Student: The target is 2-dehydro-3-deoxyphosphogluconate aldolase from Bacteroidota: MTEAFFSWEKFNSMPLVGIMRNIPSVHTENMLKAFFLSGLTTIELTINSPGFEESLHLALSLFKGKLNIGAGTICTTTELQRALQTGAQFIVTPIIDEEIIKICKKKNIPVFPGAYTPTEIYTAWKHGADMVKIFPASAQAMEYIRAIKGPFPDIRLLPTGGVHLGNCIDFLKAGANGLGIGSSLFNTAIMNEGYNKLEEHCSAFAERIRRYLSDPKPEM

The starting nanobody, numbered sequentially along its chain, is: QVQLVESGGGLVQPGGSLRLSCAASGFTFSDYVMIWVRQAPGKGPEWIAYIYDSLTFYRDDSTKGRFTISRDNAKNTLYLQMTSLKPEDTALYYCARRKEGSLRYDYRGPGTQVTVSS

Modelled complex:
Amino acid sequence: MTEAFFSWEKFNSMPLVGIMRNIPSVHTENMLKAFFLSGLTTIELTINSPGFEESLHLALSLFKGKLNIGAGTICTTTELQRALQTGAQFIVTPIIDEEIIKICKKKNIPVFPGAYTPTEIYTAWKHGADMVKIFPASAQAMEYIRAIKGPFPDIRLLPTGGVHLGNCIDFLKAGANGLGIGSSLFNTAIMNEGYNKLEEHCSAFAERIRRYLSDPKPEM
Amino acid sequence: QVQLVESGGGLVQPGGSLRLSCAASGFTFSDYVMIWVRQAPGKGPEWIAYIYDSLTFYRDDSTKGRFTISRDNAKNTLYLQMTSLKPEDTALYYCARRKEGSLRYDYRGPGTQVTVSS
Repeated sequence: MTEAFFSWEKFNSMPLVGIMRNIPSVHTENMLKAFFLSGLTTIELTINSPGFEESLHLALSLFKGKLNIGAGTICTTTELQRALQTGAQFIVTPIIDEEIIKICKKKNIPVFPGAYTPTEIYTAWKHGADMVKIFPASAQAMEYIRAIKGPFPDIRLLPTGGVHLGNCIDFLKAGANGLGIGSSLFNTAIMNEGYNKLEEHCSAFAERIRRYLSDPKPEM
Repeated sequence: QVQLVESGGGLVQPGGSLRLSCAASGFTFSDYVMIWVRQAPGKGPEWIAYIYDSLTFYRDDSTKGRFTISRDNAKNTLYLQMTSLKPEDTALYYCARRKEGSLRYDYRGPGTQVTVSS
């Protein structure tokens, strides 16, 4: 019997959400395989990508019980229903929609709404977000994360956009609780060199994160 | 008591076929990523293909669809079916294991020699 629920144990041991956006269907299966074998644990497929339902079904057929498999770019309750009917185990939204958050909470499905300003971040958290996606995260983002953690030390933050291998640990040091990583993880140039190269690239993130988490870090 | 023992190598003419086997013992075989690696004289190791459960990966350039990796978890055996063999395939072929999420192979077998010569 396979449980379909999001695993916080898997996420907290490797707090990275890989974001598959607009991946050609010919590559989807092998990219999922490379992602899994790399040791990363949590993957989001964007609902506005071609072939979303087929790709999510494939991910679930191969990796249900082994990966957290969710849907991103959910903006409406209709899209939410599509994602949940397909079997998404967590939901990521680029905006705050109270009804989407309420539905996810009632169904015990994690939801990570996108926000940027302190009021938006607090609003998402107060409505019941499990993490708040800081989007876009590219401009001065580490300093911003530190600043938000001052008044809101308990709000779990997921910076997304502009996170790459060179800066990913800096976000965690700044207080981020997870990382959202899209094209710098699922890099088409690397994938075109071979799926083993993509697995190596994904593994580099996993190794850095694992090393950081295993090394005791006193108060910063 | 982890053991990996390869067999099935030998001398073969160009264009021939061989099937290599890797017998595993001392661990839960189905839990591991299994890989075939070859090493020609004077060269560094070159991975060929790896497999976890039914998930397979191949190096794109050196084998061009001539080699097929498979496994039989009931028999604790890994296989490499090789066809259309060429002199440049001459090497020591060995298997190794790792856990998913690790890049480190922690055990390898002694290898079986494949020699392709007329």

Tutor: All structures and binding effects here are computed predictions, not laboratory measurements.

Student: The first mutant has isoleucine in place of both Arg98 and Glu100, and glutamine in place of Gly101, all in CDR3. Arg98 forms a salt bridge with target Glu199, Glu100 grazes target Phe36 and Leu37, and Gly101's backbone hydrogen-bonds to target Leu37 and Arg210. Does the modelled complex tighten or loosen?

Tutor: It loosens, so the start remains the incumbent, our best design so far. No reliable pose emerges, though losing the salt bridge may contribute.

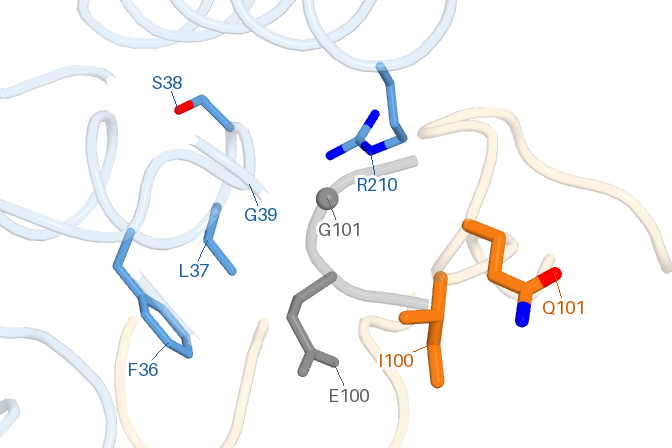
Glutamine in place of Gly101 and isoleucine in place of Glu100 are overlaid on the earlier pose, with old side chains gray, new ones orange, and target Phe36, Leu37 and Arg210 blue. Only one of the repeated predictions is pictured each time, with dashes for its possible hydrogen bonds; the text counts only contacts that most of the models share.

Student: Val33 in CDR1 brushes target Leu37. If I drop leucine in place of Val33 from the panel, do I miss a better binder?

Tutor: No, predicted binding declines. Without a dependable pose, the cause is unclear.

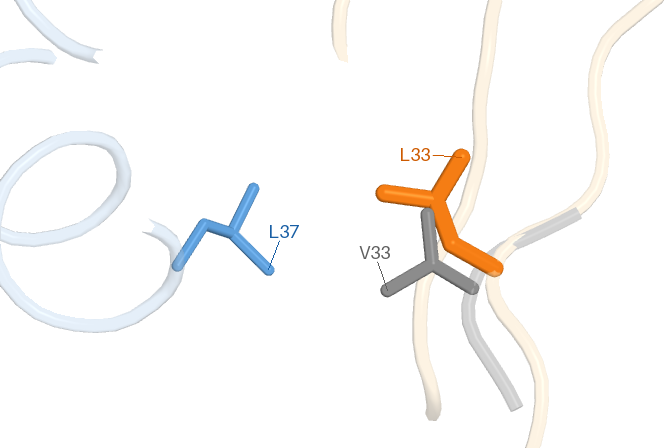
Leucine in place of Val33 appears with target Leu37.

Student: Imagine threonine in place of Val33 plus valine in place of Thr56, a CDR2 residue that lightly touches target Lys33. How would affinity compare?

Tutor: It is predicted to be lower. The pose is uncertain, and either substitution could be responsible.

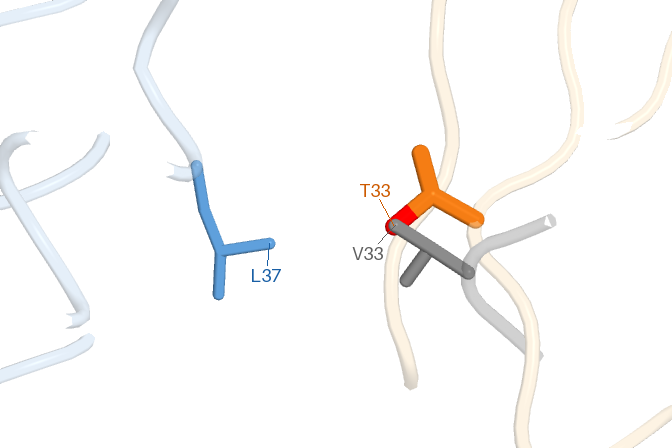
Threonine in place of Val33 appears with target Leu37.

Student: Does glutamate in place of Thr56, by target Lys33, tighten or loosen the complex?

Tutor: It loosens the modelled complex. Opposite charges might seem promising, but no trustworthy pose supports a pairing.

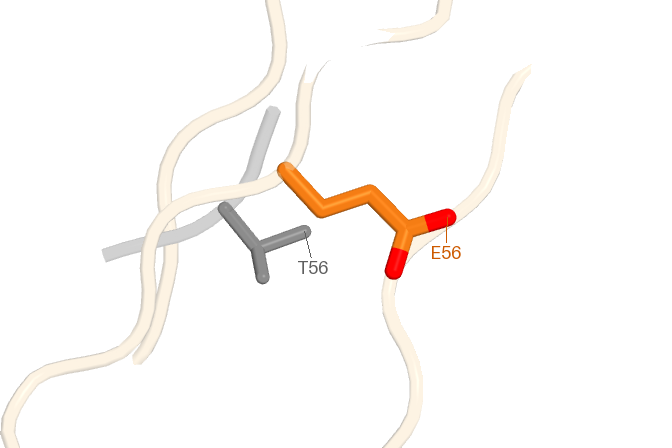
Glutamate in place of Thr56 is shown with no target residue near enough to draw.

Student: Next come serine in place of Tyr52, which rests against target Phe36 and Leu37 from CDR2, and tyrosine in place of the salt-bridging Arg98. Would skipping this mutant cost me a better binder?

Tutor: No, computed binding weakens, with no settled pose. Lost aromatic packing and lost charge pairing are both plausible causes.

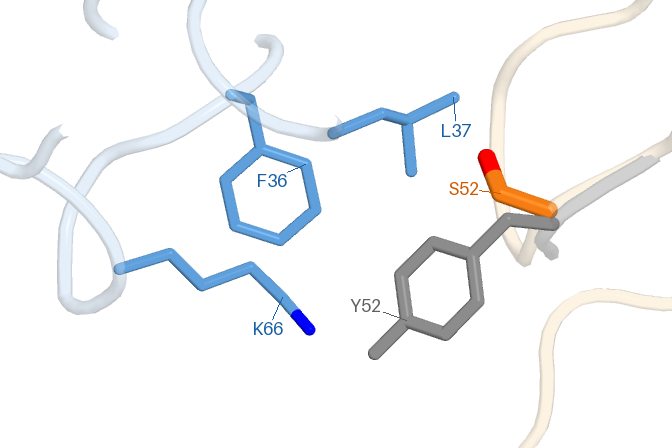
Serine in place of Tyr52 is overlaid on the earlier pose beside target Phe36, Leu37 and Lys66.

Student: Picture leucine in place of Phe57, isoleucine in place of Glu100 and proline in place of Leu103. Phe57 in CDR2 covers target Lys33, Ala34, Leu37 and Tyr195. In CDR3, Glu100 skims target Phe36 and Leu37, and Leu103 meets target Ser203. How does affinity compare?

Tutor: Predicted affinity is far higher, and this becomes the incumbent. Leu57 keeps only target Lys33, Ile100 packs against target Phe36, and Pro103 has no steady partner. Thr56 gains a backbone hydrogen bond to target Lys33. Replacing a charge beside a hydrophobic patch may help, but this mutant cannot apportion credit.

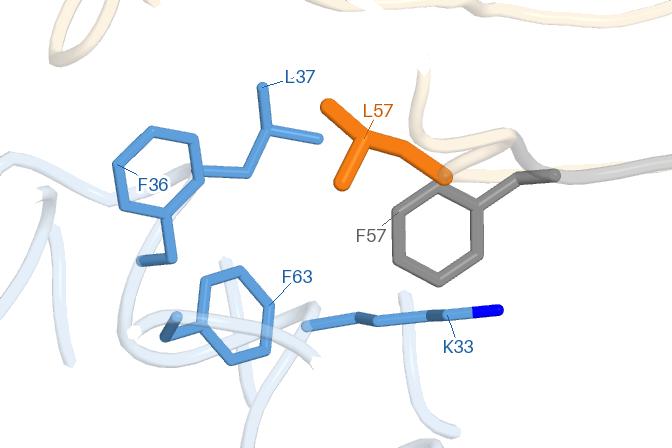
Leucine in place of Phe57 appears with target Lys33, Phe36, Leu37 and Phe63, the old binder overlaid on the new pose.

Student: Now take phenylalanine in place of Ile100, which contacts target Phe36, and tyrosine in place of Gly101, backbone-bonded to target Leu37. Tighter or looser?

Tutor: Neither; modelled binding is about the same, and the incumbent stays. Phe100 still meets target Phe36, while Tyr101 lies against target Arg210 and makes a backbone hydrogen bond to it. There seems to be room for both rings.

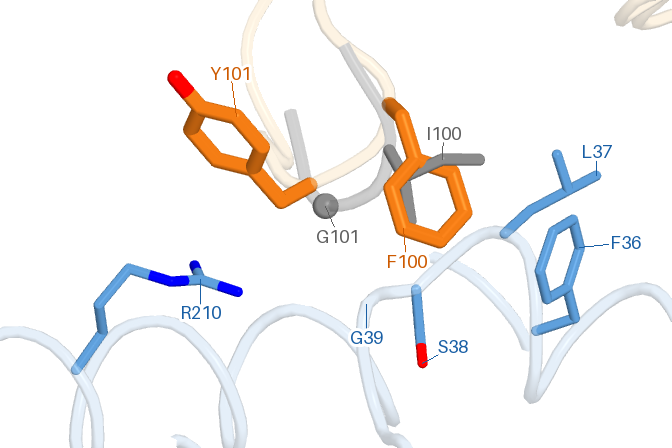
Tyrosine in place of Gly101 and phenylalanine in place of Ile100 appear with target Phe36, Leu37 and Arg210.

Student: Leu57 leans on target Lys33. Would dropping glutamine in place of Leu57 mean missing a better binder?

Tutor: No, expected binding falls. Gln57 touches target Asn30 and Lys33 and hydrogen-bonds to the former's backbone, but that may not repay the cost of taking a polar amide out of water.

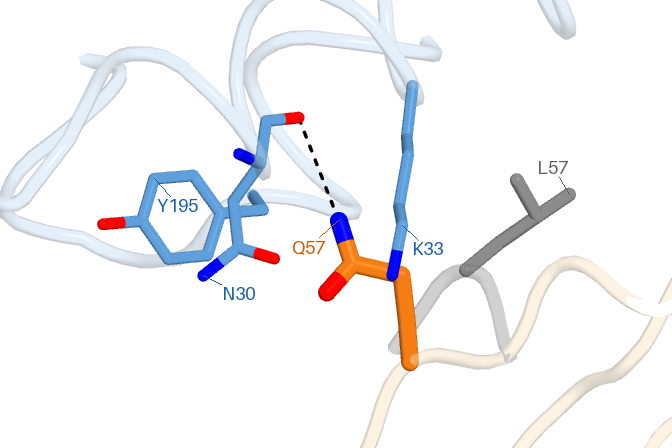
Glutamine in place of Leu57 appears with target Asn30, Lys33 and Tyr195, the old binder overlaid on the new pose.

Student: Suppose the only substitution is phenylalanine in place of that same Leu57. How would affinity compare?

Tutor: Predicted affinity is comparable, so the incumbent keeps leucine. Phe57 reaches target Lys33, Ala34, Leu37 and Tyr195, but binder Thr56 loses its backbone hydrogen bond, perhaps offsetting the broader packing. Leu57 therefore seems unlikely to explain the earlier large gain.

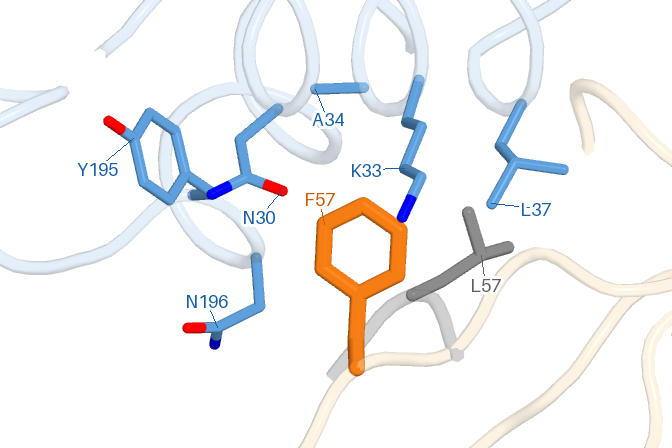
Phenylalanine in place of Leu57 appears with target Lys33, Ala34, Leu37 and Tyr195, the old binder overlaid on the new pose.

Student: Consider threonine in place of Arg98 and valine in place of Gly101, the respective partners of target Glu199 and Leu37. Does the complex tighten or loosen?

Tutor: It loosens greatly in the model, leaving no reliable pose. Threonine cannot form the salt bridge, and branched valine may strain the loop, but their effects are not separated.

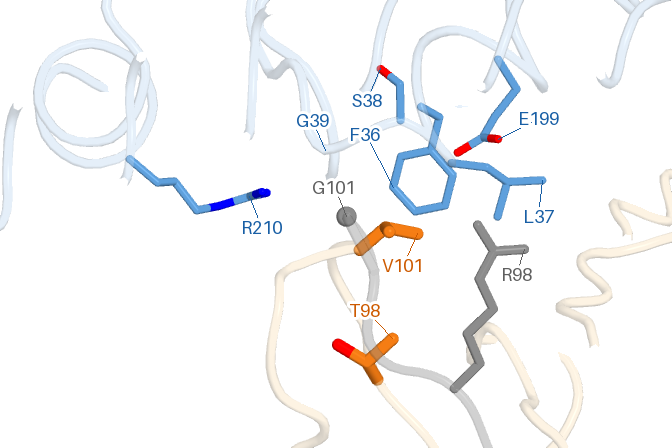
Valine in place of Gly101 and threonine in place of Arg98 appear with target Leu37, Glu199 and Arg210.

Student: If I leave out aspartate in place of Leu57, against target Lys33, am I overlooking a better binder?

Tutor: No, predicted binding drops sharply. Asp57 touches target Lys33 and forms a salt bridge with it, yet the pose shifts and binder Thr56 loses its backbone hydrogen bond. Together with glutamine, this suggests the position prefers a hydrophobic side chain.

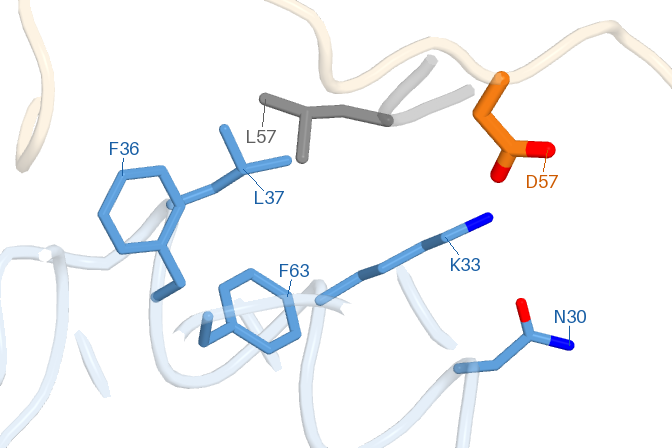
Aspartate in place of Leu57 appears with target Asn30, Lys33 and Leu37.

Student: Imagine arginine in place of Tyr50, serine in place of Tyr52 and aspartate in place of Leu55. In the incumbent's CDR2, Tyr50 contacts target Leu37, Tyr52 target Phe36, and Leu55 target Lys33 and Phe63. Where would affinity stand?

Tutor: Far lower, by prediction, with no convincing pose. Charged and polar groups probably suit this largely hydrophobic surface poorly, though no single substitution can be blamed.

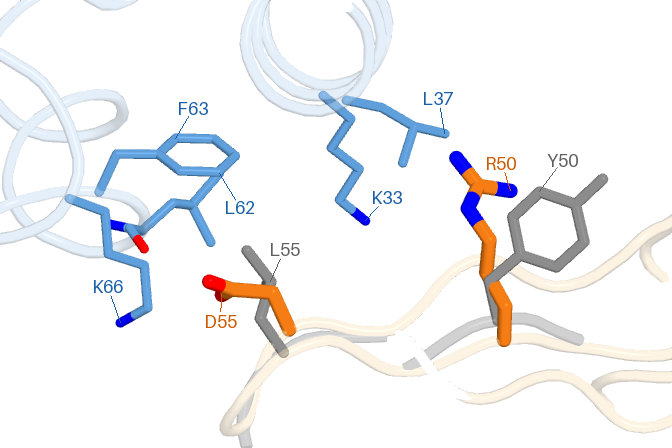
Arginine in place of Tyr50 and aspartate in place of Leu55 are overlaid on the earlier pose beside target Lys33, Leu37 and Phe63.

Student: What about isoleucine in place of Leu55 with phenylalanine in place of Leu57? Both leucines touch target Lys33, and Leu55 also meets target Phe63. Tighter or looser?

Tutor: The modelled complex tightens, making this the incumbent. Ile55 adds target Phe36 and Leu37 to the old contacts, and Phe57 spans target Asn30, Lys33, Ala34, Leu37 and Tyr195. Binder Gly101 gains a backbone hydrogen bond to target Ser203, while binder Thr56 loses its own. Since Phe57 alone changes little, isoleucine probably makes the difference by fitting the patch better.

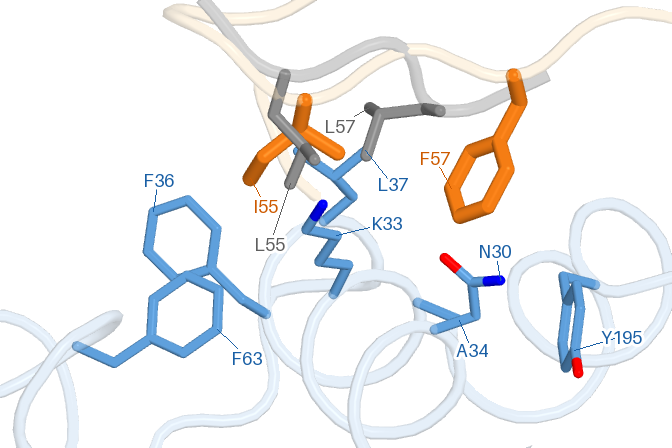
Phenylalanine in place of Leu57 and isoleucine in place of Leu55 appear with target Lys33, Phe36, Leu37, Phe63 and Tyr195, the old binder overlaid on the new pose.

Student: Pro103 now rests on target Glu207. Would dropping leucine in place of Pro103 mean missing a better binder?

Tutor: Yes, keep it; predicted binding improves, and it becomes the incumbent. Leu103 packs against target Glu200 and Ser203, and its backbone hydrogen-bonds to target Glu207, although binder Gly101 loses its bond to target Ser203. Leucine's longer reach and backbone NH, which proline lacks, may explain the gain.

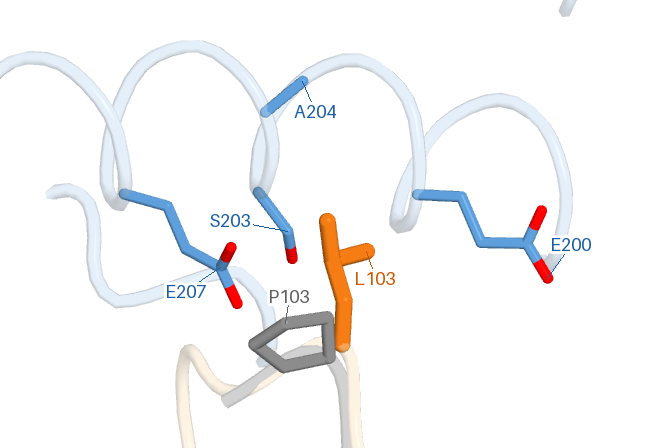
Leucine in place of Pro103 appears with target Glu200, Ser203 and Glu207.

Student: Picture just tryptophan in place of Tyr52, which sits against target Phe36 and Leu37. How would affinity compare?

Tutor: Computed affinity is lower. Trp52 keeps both contacts and adds target Lys66, so the contacts alone do not explain the decline.

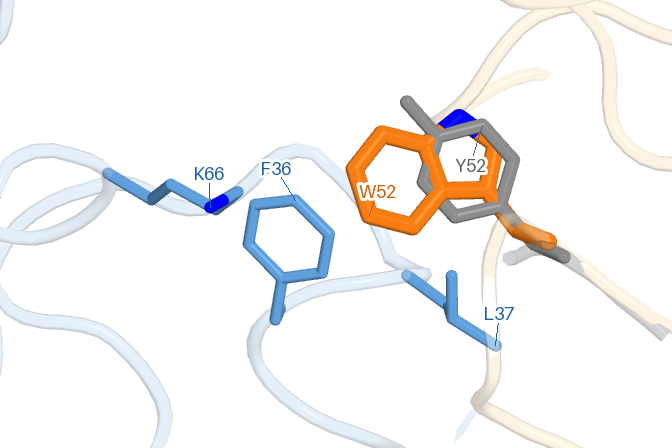
Tryptophan in place of Tyr52 appears with target Phe36, Leu37 and Lys66.

Student: Which design ranks best overall?

Tutor: The incumbent with Leu103 restored: QVQLVESGGGLVQPGGSLRLSCAASGFTFSDYVMIWVRQAPGKGPEWIAYIYDSITFYRDDSTKGRFTISRDNAKNTLYLQMTSLKPEDTALYYCARRKIGSLRYDYRGPGTQVTVSS

It has a confidently modelled interface and is predicted to bind far better than the start. Its only net substitutions are isoleucine in place of Leu55 and of Glu100.

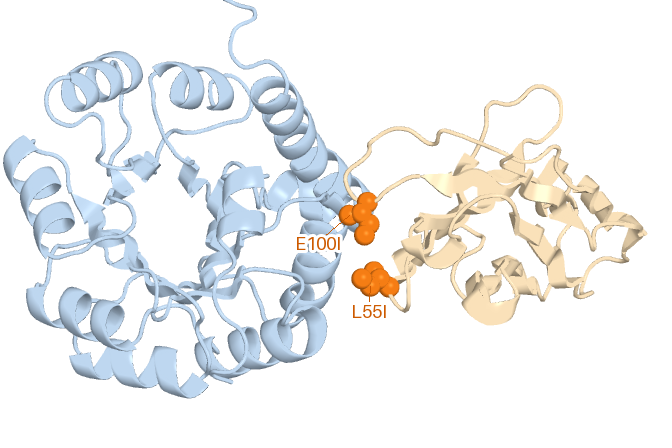
The whole final complex shows the target pale blue and the binder pale orange, with the side chains that differ from the start as orange spheres.

Student: So what does this target want from a binder?

Tutor: The predictions favor hydrophobic cover for the target helix bearing Lys33, Phe36 and Leu37. The binder supplies it with Tyr52, Ile55, Phe57 and Ile100; leucine at 57 does about as well where compared directly.

On the target's Asn196 to Arg210 helix, the favored design sets framework Trp47 and Tyr50 against target Asn196. Target Glu199 takes a hydrogen bond from binder Tyr50 and a salt bridge from binder Arg98. Leucine suits binder position 103 better than proline, and Gly101's backbone links target Leu37 and Arg210.

In the binder, the predictions argue against polar or acidic residues at 57, glutamate at 56, tryptophan at 52 and leucine at 33. Every mutant lacking Arg98 also fares worse, though always alongside other substitutions, so keeping that positive charge is the cautious choice.